# Side-chain replacements in a minibinder against a Knr4/Smi1-like protein

A loop phenylalanine, followed directly by two glycines, marks the site examined here on a Knr4/Smi1-like domain-containing protein from Vibrionaceae. Acidic loops and further aromatic residues lie nearby. The starting binder, 63 residues long, met this surface with two helices. All structures and binding effects described here were computed, and none was measured.

Target sequence: MNIRDKLVELGVKPSEQYYPTQNELPKNVEELVKIYKHSVLFYDDIIFVPQYLTGLEDKKKLLSVEVLWGLEDGNFNIFDENESLEDLEADEHLYSIGGSFGGIHICLSKNDDAVYFFVNDSEENTYKIFDNLQLFIEALKIGVL

Starting binder: KRKEIRRELNPEMQKQSRKKIKELYEEAIKEGLTEEEIENAWLEIYEELDEIFDELFEILLAQ

Modelled complex:
């Protein structure tokens, strides 16, 4: 299932507006964000089993997605959120695409499309969770905690 | 120790957040809130829960 169809299945409303190329975004991030334009605030619990365990999962091996950042000015803006990620001194190859509770950034690698959790922690802050964006989106489902 | 604290807190914070989010949407329907109003309220919930998480994390870390 392609990324757009999966997001619609999860309750995302695709943008009908024309979206011009955004040079400030990494190309893989731009292709994702242009689907919805506005931030996505998930009403349902969006859960997944990561391809690579982080040790942050619950007893059912689940992690969650709460929000995907958007392009509109204001709250949950992808540029503002990445400024925050830079202030936390995350690895330069990471670009934040969304958030999970606990101050977690969900990031794409600019280098290889891999997906990471970044947590604000002085000891261990970066966890690979999927080899690529397609695998991450395909793993998302509506669930119950 | 940090991971163990996060593993303990994350499921509880997710439950609290979902409860608050469901209450927000119930209020949104009842009051006829705009999308902008819902987004602002969601941000307030997200920020409040993040602050609570940080406080609890530091308390548990200090034990």
């Amino acid at each position: 299932m392609n990324i757009r169809d999966k997001l619609v299945e999860l309750g995302v409303k695709p943008s009908e507006q024309y979206y011009p190329t955004q040079n400030e975004l990494p190309k893989n991030v731009e292709e994702l964000v242009k689907i919805y334009k506005h931030s996505v605030l998930f009403y349902d619990d969006i859960i997944f089993v990561p391809q690579y365990l982080t040790g942050l999962e619950d007893k059912k091996k689940l992690l969650s997605v709460e929000v995907l950042w958007g392009l509109e000015d204001g709250n949950f803006n992808i540029f503002d959120e990445n400024e925050s990620l830079e202030d936390l001194e995350a690895d330069e190859h990471l670009y934040s695409i969304g958030g999970s509770f606990g101050g977690i950034h969900i990031c794409l690698s600019k280098n290889d499309d891999a997906v990471y959790f970044f947590v604000n922690d002085s000891e261990e802050n970066t966890y690979k969770i999927f080899d690529n964006l397609q695998l991450f989106i395909e793993a998302l489902k509506i669930g119950v905690l | 120790k940090r991971k163990e604290i996060r593993r303990e807190l994350n499921p509880e914070m997710q439950k609290q957040s979902r409860k608050k989010i469901k209450e927000l949407y119930e209020e949104a329907i009842k009051e006829g809130l705009t999308e902008e109003e819902i987004e602002n309220a969601w941000l307030e919930i997200y920020e409040e829960l993040d602050e609570i998480f940080d406080e609890l994390f530091e308390i548990l870390l200090a034990q």

## Q14M and N40K

Binder Q14, in helix 1, hydrogen-bonded to target S64 and lay against L145, while binder N40, in helix 2, hydrogen-bonded to target N75. In the prediction, replacing both seemed to hurt binding severely, and no reliable pose emerged. Methionine cannot reproduce an amide's hydrogen bonds, but the two effects could not be separated.

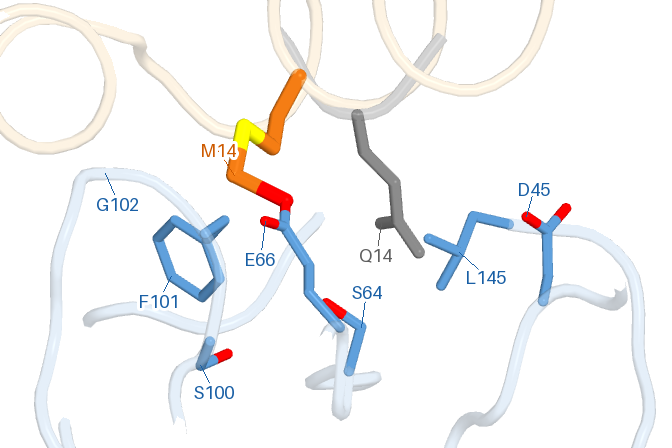
Q14M near target S64, F101 and L145, with the old side chain gray, the new one orange and target residues blue. Each close-up shows one of several predicted models, with close polar atoms joined by dashes; the text follows the consensus of the predictions, so the two can differ.

## R7L and K22I

In helix 1, binder R7 hydrogen-bonded to the backbone of target G55, and binder K22 rested on target Y43. The double variant was predicted to be strongly affinity-lowering. It could not be placed with confidence, and either hydrophobic replacement may have been responsible.

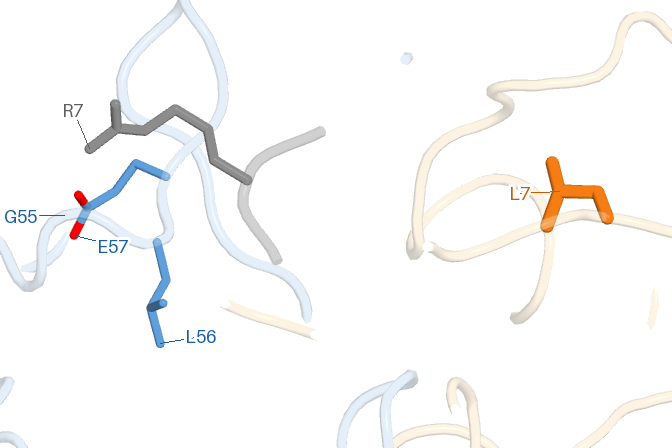
R7L, overlaid on the earlier pose, beside target G55, L56 and E57.

## R7M

This design changed only R7, the binder's link to the target G55 backbone. Incorporating R7M sharply reduced predicted affinity and left the pose uncertain. Methionine is long and flexible but lacks arginine's charge and hydrogen-bond donors, which probably mattered beside this acidic loop.

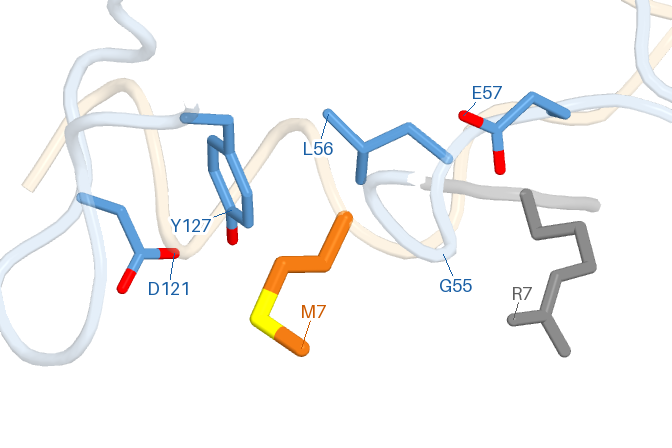
R7M, overlaid on the earlier pose, with target G55, L56, E57 and D121.

## R7N and K22F

The binder residues touching target G55 and Y43 became asparagine and phenylalanine, respectively. Predicted binding was weaker, again without a dependable pose. Asparagine can donate hydrogen bonds but may have been too short, although K22F could also have contributed.

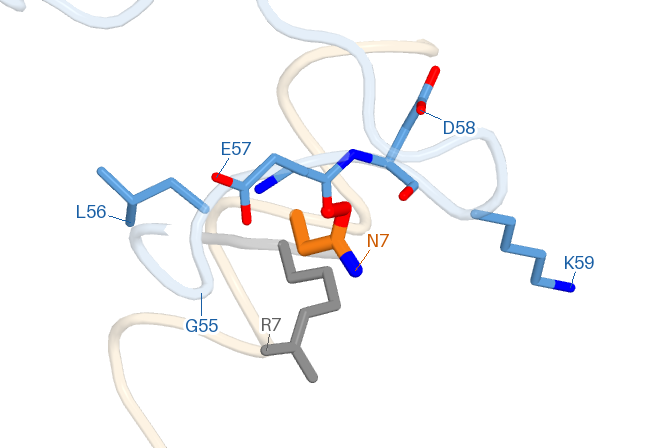
R7N beside the target segment from G55 to K59.

## N40Q

Binder N40, the hydrogen-bond partner of target N75, was lengthened by one methylene group. Carrying N40Q, the binder was expected to attach more firmly, and this design became the current lead. Q40 only grazed N75, while binder Y46 gained contact with target E66. The benefit may have come from a small shift of helix 2.

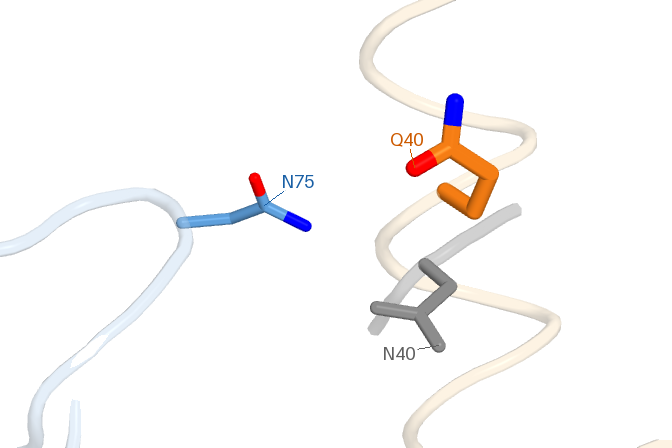
N40Q beside target N75.

## W42Y

In helix 2 of the current lead, W42 packed against target L41, F42 and E66. Tyrosine seemed to hurt modelled binding and was not kept. It touched target L41, F42, V67 and F76 and hydrogen-bonded to the F42 and E66 backbones. These added bonds apparently did not make up for losing the broad indole ring on a largely hydrophobic patch.

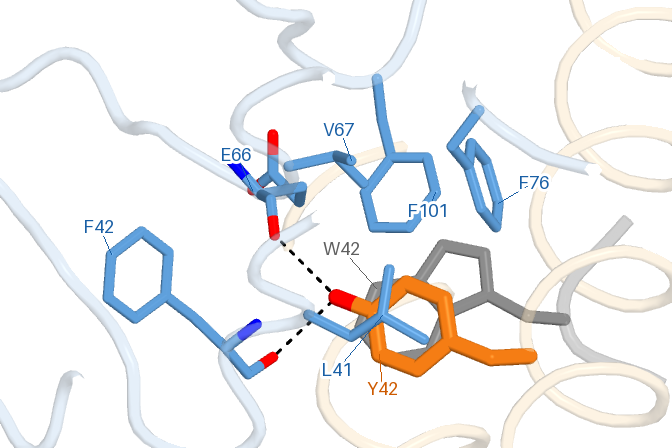
W42Y among target L41, F42, E66, V67 and F76.

## R18H

From helix 1, binder R18 hydrogen-bonded to the backbones of target F42, Y43 and D44 and formed salt bridges with D45 and E66. Variant R18H was predicted to be affinity-lowering. Histidine held only D45, through packing and a hydrogen bond. Being shorter and mostly uncharged, it probably could not serve the whole acidic loop.

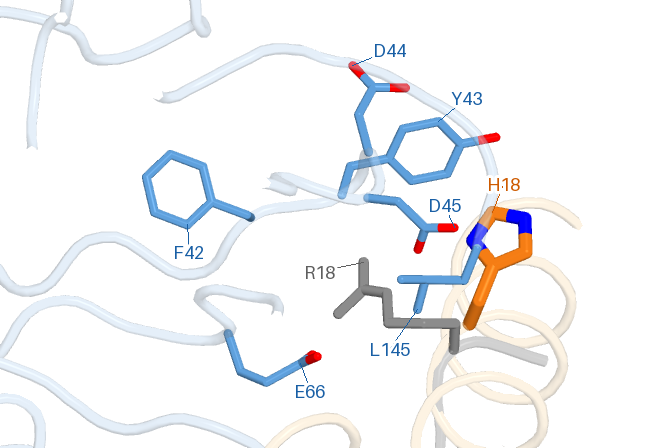
R18H with target F42, Y43, D44, D45 and E66.

## R7Y

In the current lead, R7 both lay against target G55 and hydrogen-bonded to its backbone. Incorporating tyrosine greatly reduced computed affinity, and no credible pose was found. A neutral ring, even one bearing a hydroxyl, seemed unable to stand in for the flexible cation.

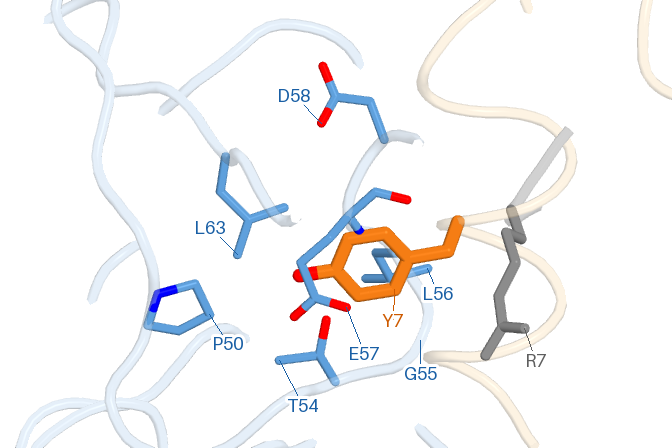
R7Y, overlaid on the earlier pose, near target T54, G55, L56 and D58.

## K15I

Binder K15, in helix 1, leaned on L145, the last residue of the target sequence. Predicted binding after K15I was weaker. Isoleucine made no lasting target contact, and binder R18 lost its salt bridge with target D45. The shorter, branched side chain probably lacked the necessary reach.

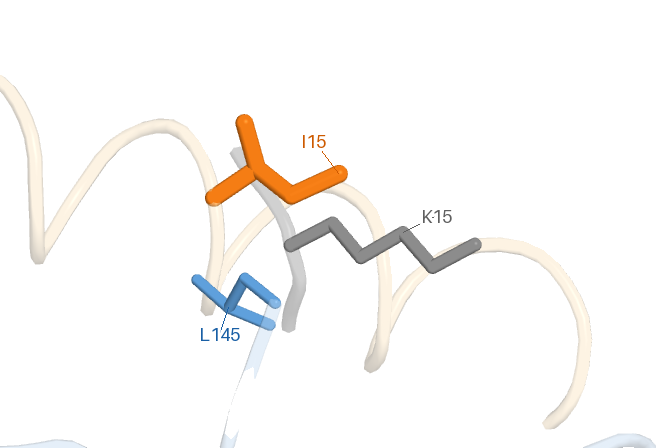
K15I near target L145.

## N10Y and L43Y

Binder N10, in helix 1, only brushed target L56, and binder L43, in helix 2, lay on target N75 and F76. With both tyrosines, the binder was expected to attach more firmly, and this design became the current lead. Y10 packed against target L56 and I104, while binder Y43 retained the leucine's partners. Binder R2 and Q40 also gained hydrogen bonds to target S122 and N75, respectively. Larger rings may have covered more surface, but neither could be credited alone.

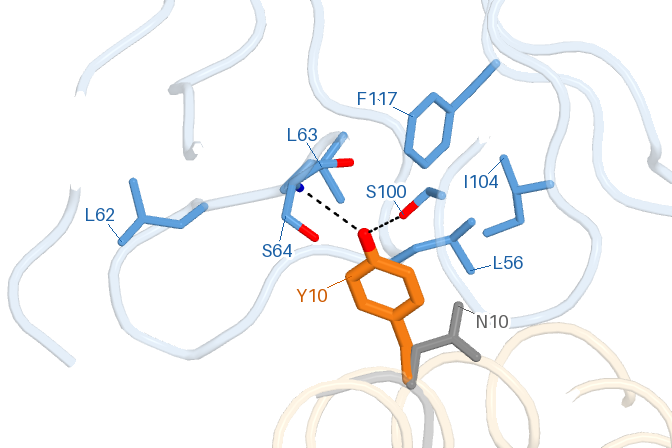
N10Y among target L56, L63, S64, I104 and F117.

## S17G

Binder S17, in helix 1, pressed against target F101. Removing its side chain seemed to help modelled binding, and S17G joined the current lead. G17 scarcely met F101, but binder Q14 now packed on that residue and hydrogen-bonded to its backbone, and binder D50 reached target G102. Although glycine usually destabilizes helices, here it may have let the target loop settle closer.

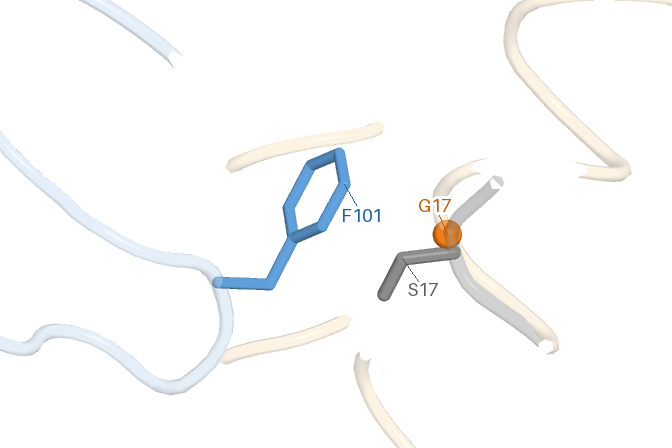
S17G facing target F101.

## Q40K

In the current lead, Q40 hydrogen-bonded to target N75. Variant Q40K was predicted to be roughly affinity-preserving and was not adopted. Lysine made only marginal contact with N75, suggesting that the hydrogen bond was dispensable. This also cast suspicion on Q14M in the first design, although the background differed.

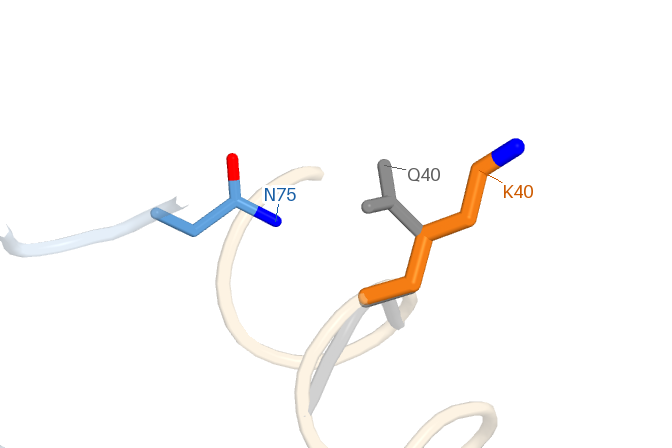
Q40K beside target N75.

## I21V

Binder I21, one helical turn beyond G17, also packed on target F101. Incorporating valine did not appreciably alter predicted affinity, and I21 stayed. V21 nearly lost the contact, which was probably a minor part of the packing around that ring.

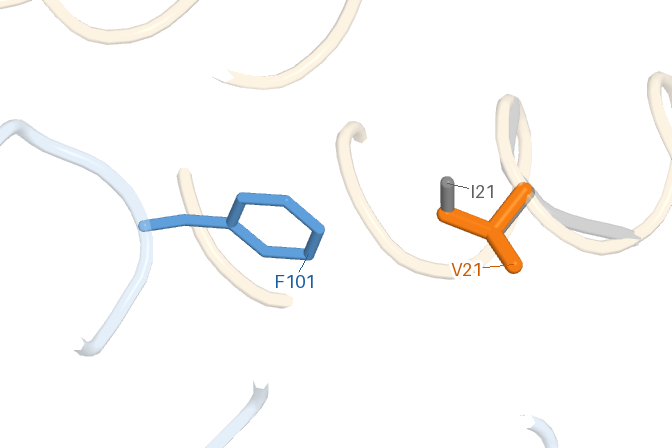
I21V next to target F101.

## Y10N

By now, binder Y10 lay against target L63, I104 and F117 and hydrogen-bonded to S100 and the S64 backbone. Predicted binding after reversion to asparagine was about the same, and Y10 remained. N10 only skimmed target L56 and I104. Its lost contacts did not explain the neutral result, which hinted that L43Y had supplied the earlier gain, though S17G had been added since.

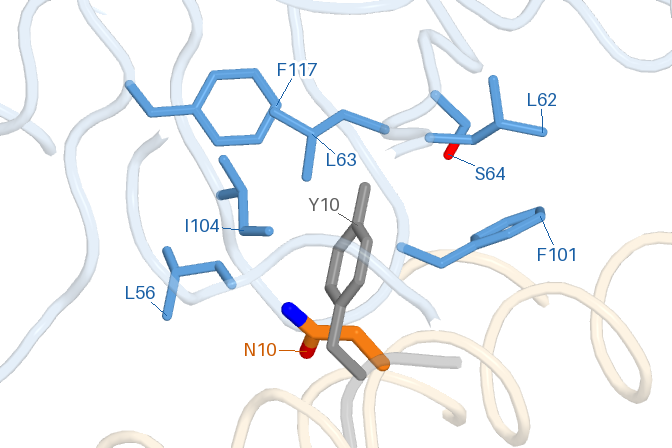
Y10N among target L56, L63, S64, I104 and F117.

## Q14K and K22M

Binder Q14 hydrogen-bonded to target S64, S100 and the F101 backbone, whereas binder K22 hardly reached target Y43. Carrying both replacements, the binder was expected to attach with similar firmness, so neither was kept. K14 made only glancing contacts, M22 packed on target Y43, and binder R18 lost its bonds to target D44 and D45. Gains and losses may have cancelled.

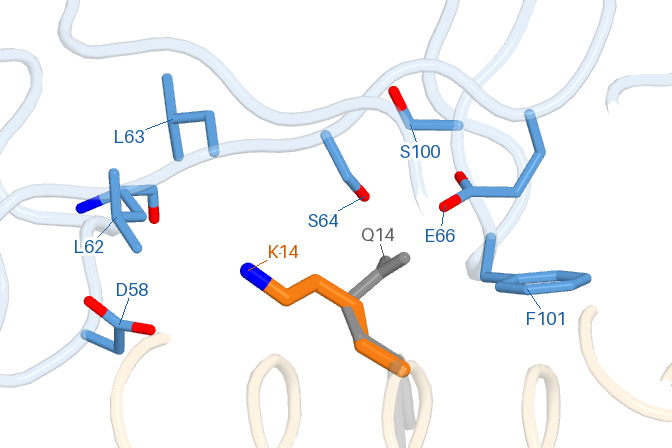
Q14K near target D58, S64, S100 and F101.

## R18K

Binder R18 engaged the backbone of target F42 to D44, packed on D45 and F101, and formed a salt bridge with D45. Lysine seemed to matter little for modelled binding, and arginine was retained. K18 preserved the salt bridge and the bonds to F42 and D44. Together with R18H, this suggested that a long, positive side chain was the main requirement.

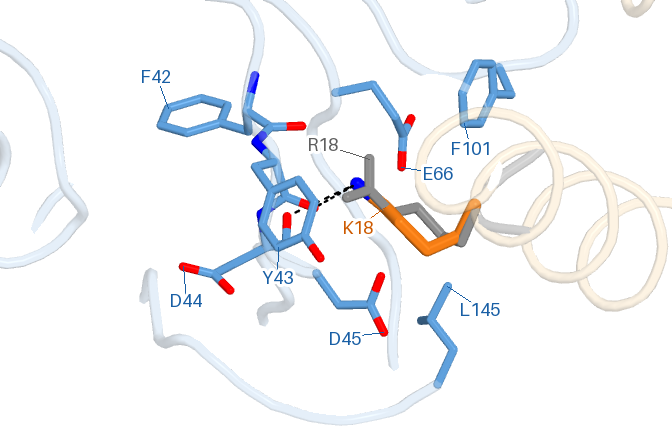
R18K with target F42, Y43, D44, D45 and F101.

## D50R

In helix 2, binder D50 lay on target G102 and G103. Variant D50R was predicted to be affinity-enhancing and became the current lead. R50 touched the same glycines, while binder Y10 shifted from target L63 and F117 toward G102 and V119. No new salt bridge accounted for the gain, but charge reversal may have suited this acidic target.

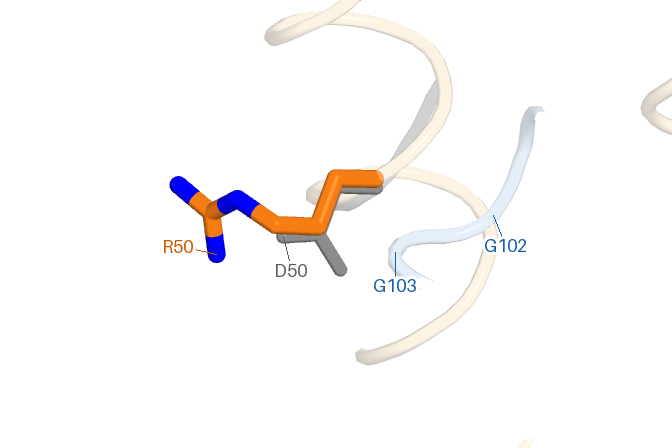
D50R over target G102 and G103.

## Best design

The best design combined N10Y, S17G, N40Q, L43Y and D50R. It had a confidently modelled interface and was predicted to bind far better than the starting binder.

Final binder: KRKEIRRELYPEMQKQGRKKIKELYEEAIKEGLTEEEIEQAWYEIYEELREIFDELFEILLAQ

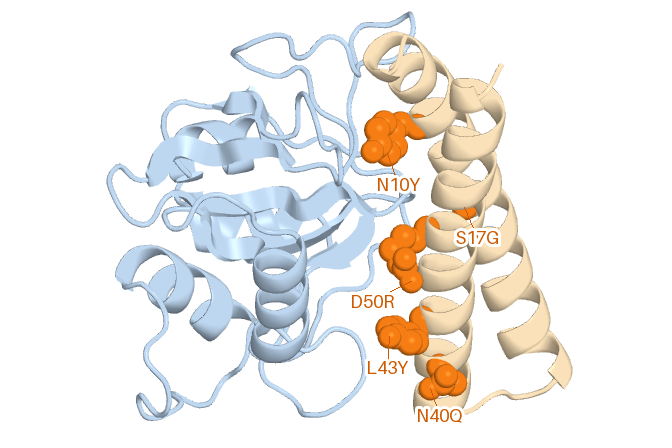
The final complex, with the target pale blue, the binder pale orange and side chains differing from the start as orange spheres.

## What this target wants from a binder

The predictions favored long, positive side chains toward the target's acidic loops. Every design lacking binder R7 fared worse, although in the final model this residue simply packed on target L56. Position 18 accepted arginine or lysine beside target D45, and arginine was preferred over aspartate at position 50. Binder R2, K3 and R6, never varied, formed salt bridges with target D121 and E124.

Around target F76 and F101, the models favored aromatic packing from binder W42 and the untested Y46, probably helped by binder Y43, with glycine at position 17 apparently leaving room for F101. Glutamine was preferred over asparagine at position 40, where lysine did about as well, and positions 10 and 21 tolerated smaller residues. The predictions argued against neutral replacements for R7, histidine at 18, isoleucine at 15 and tyrosine at 42, even where a replacement added hydrogen bonds.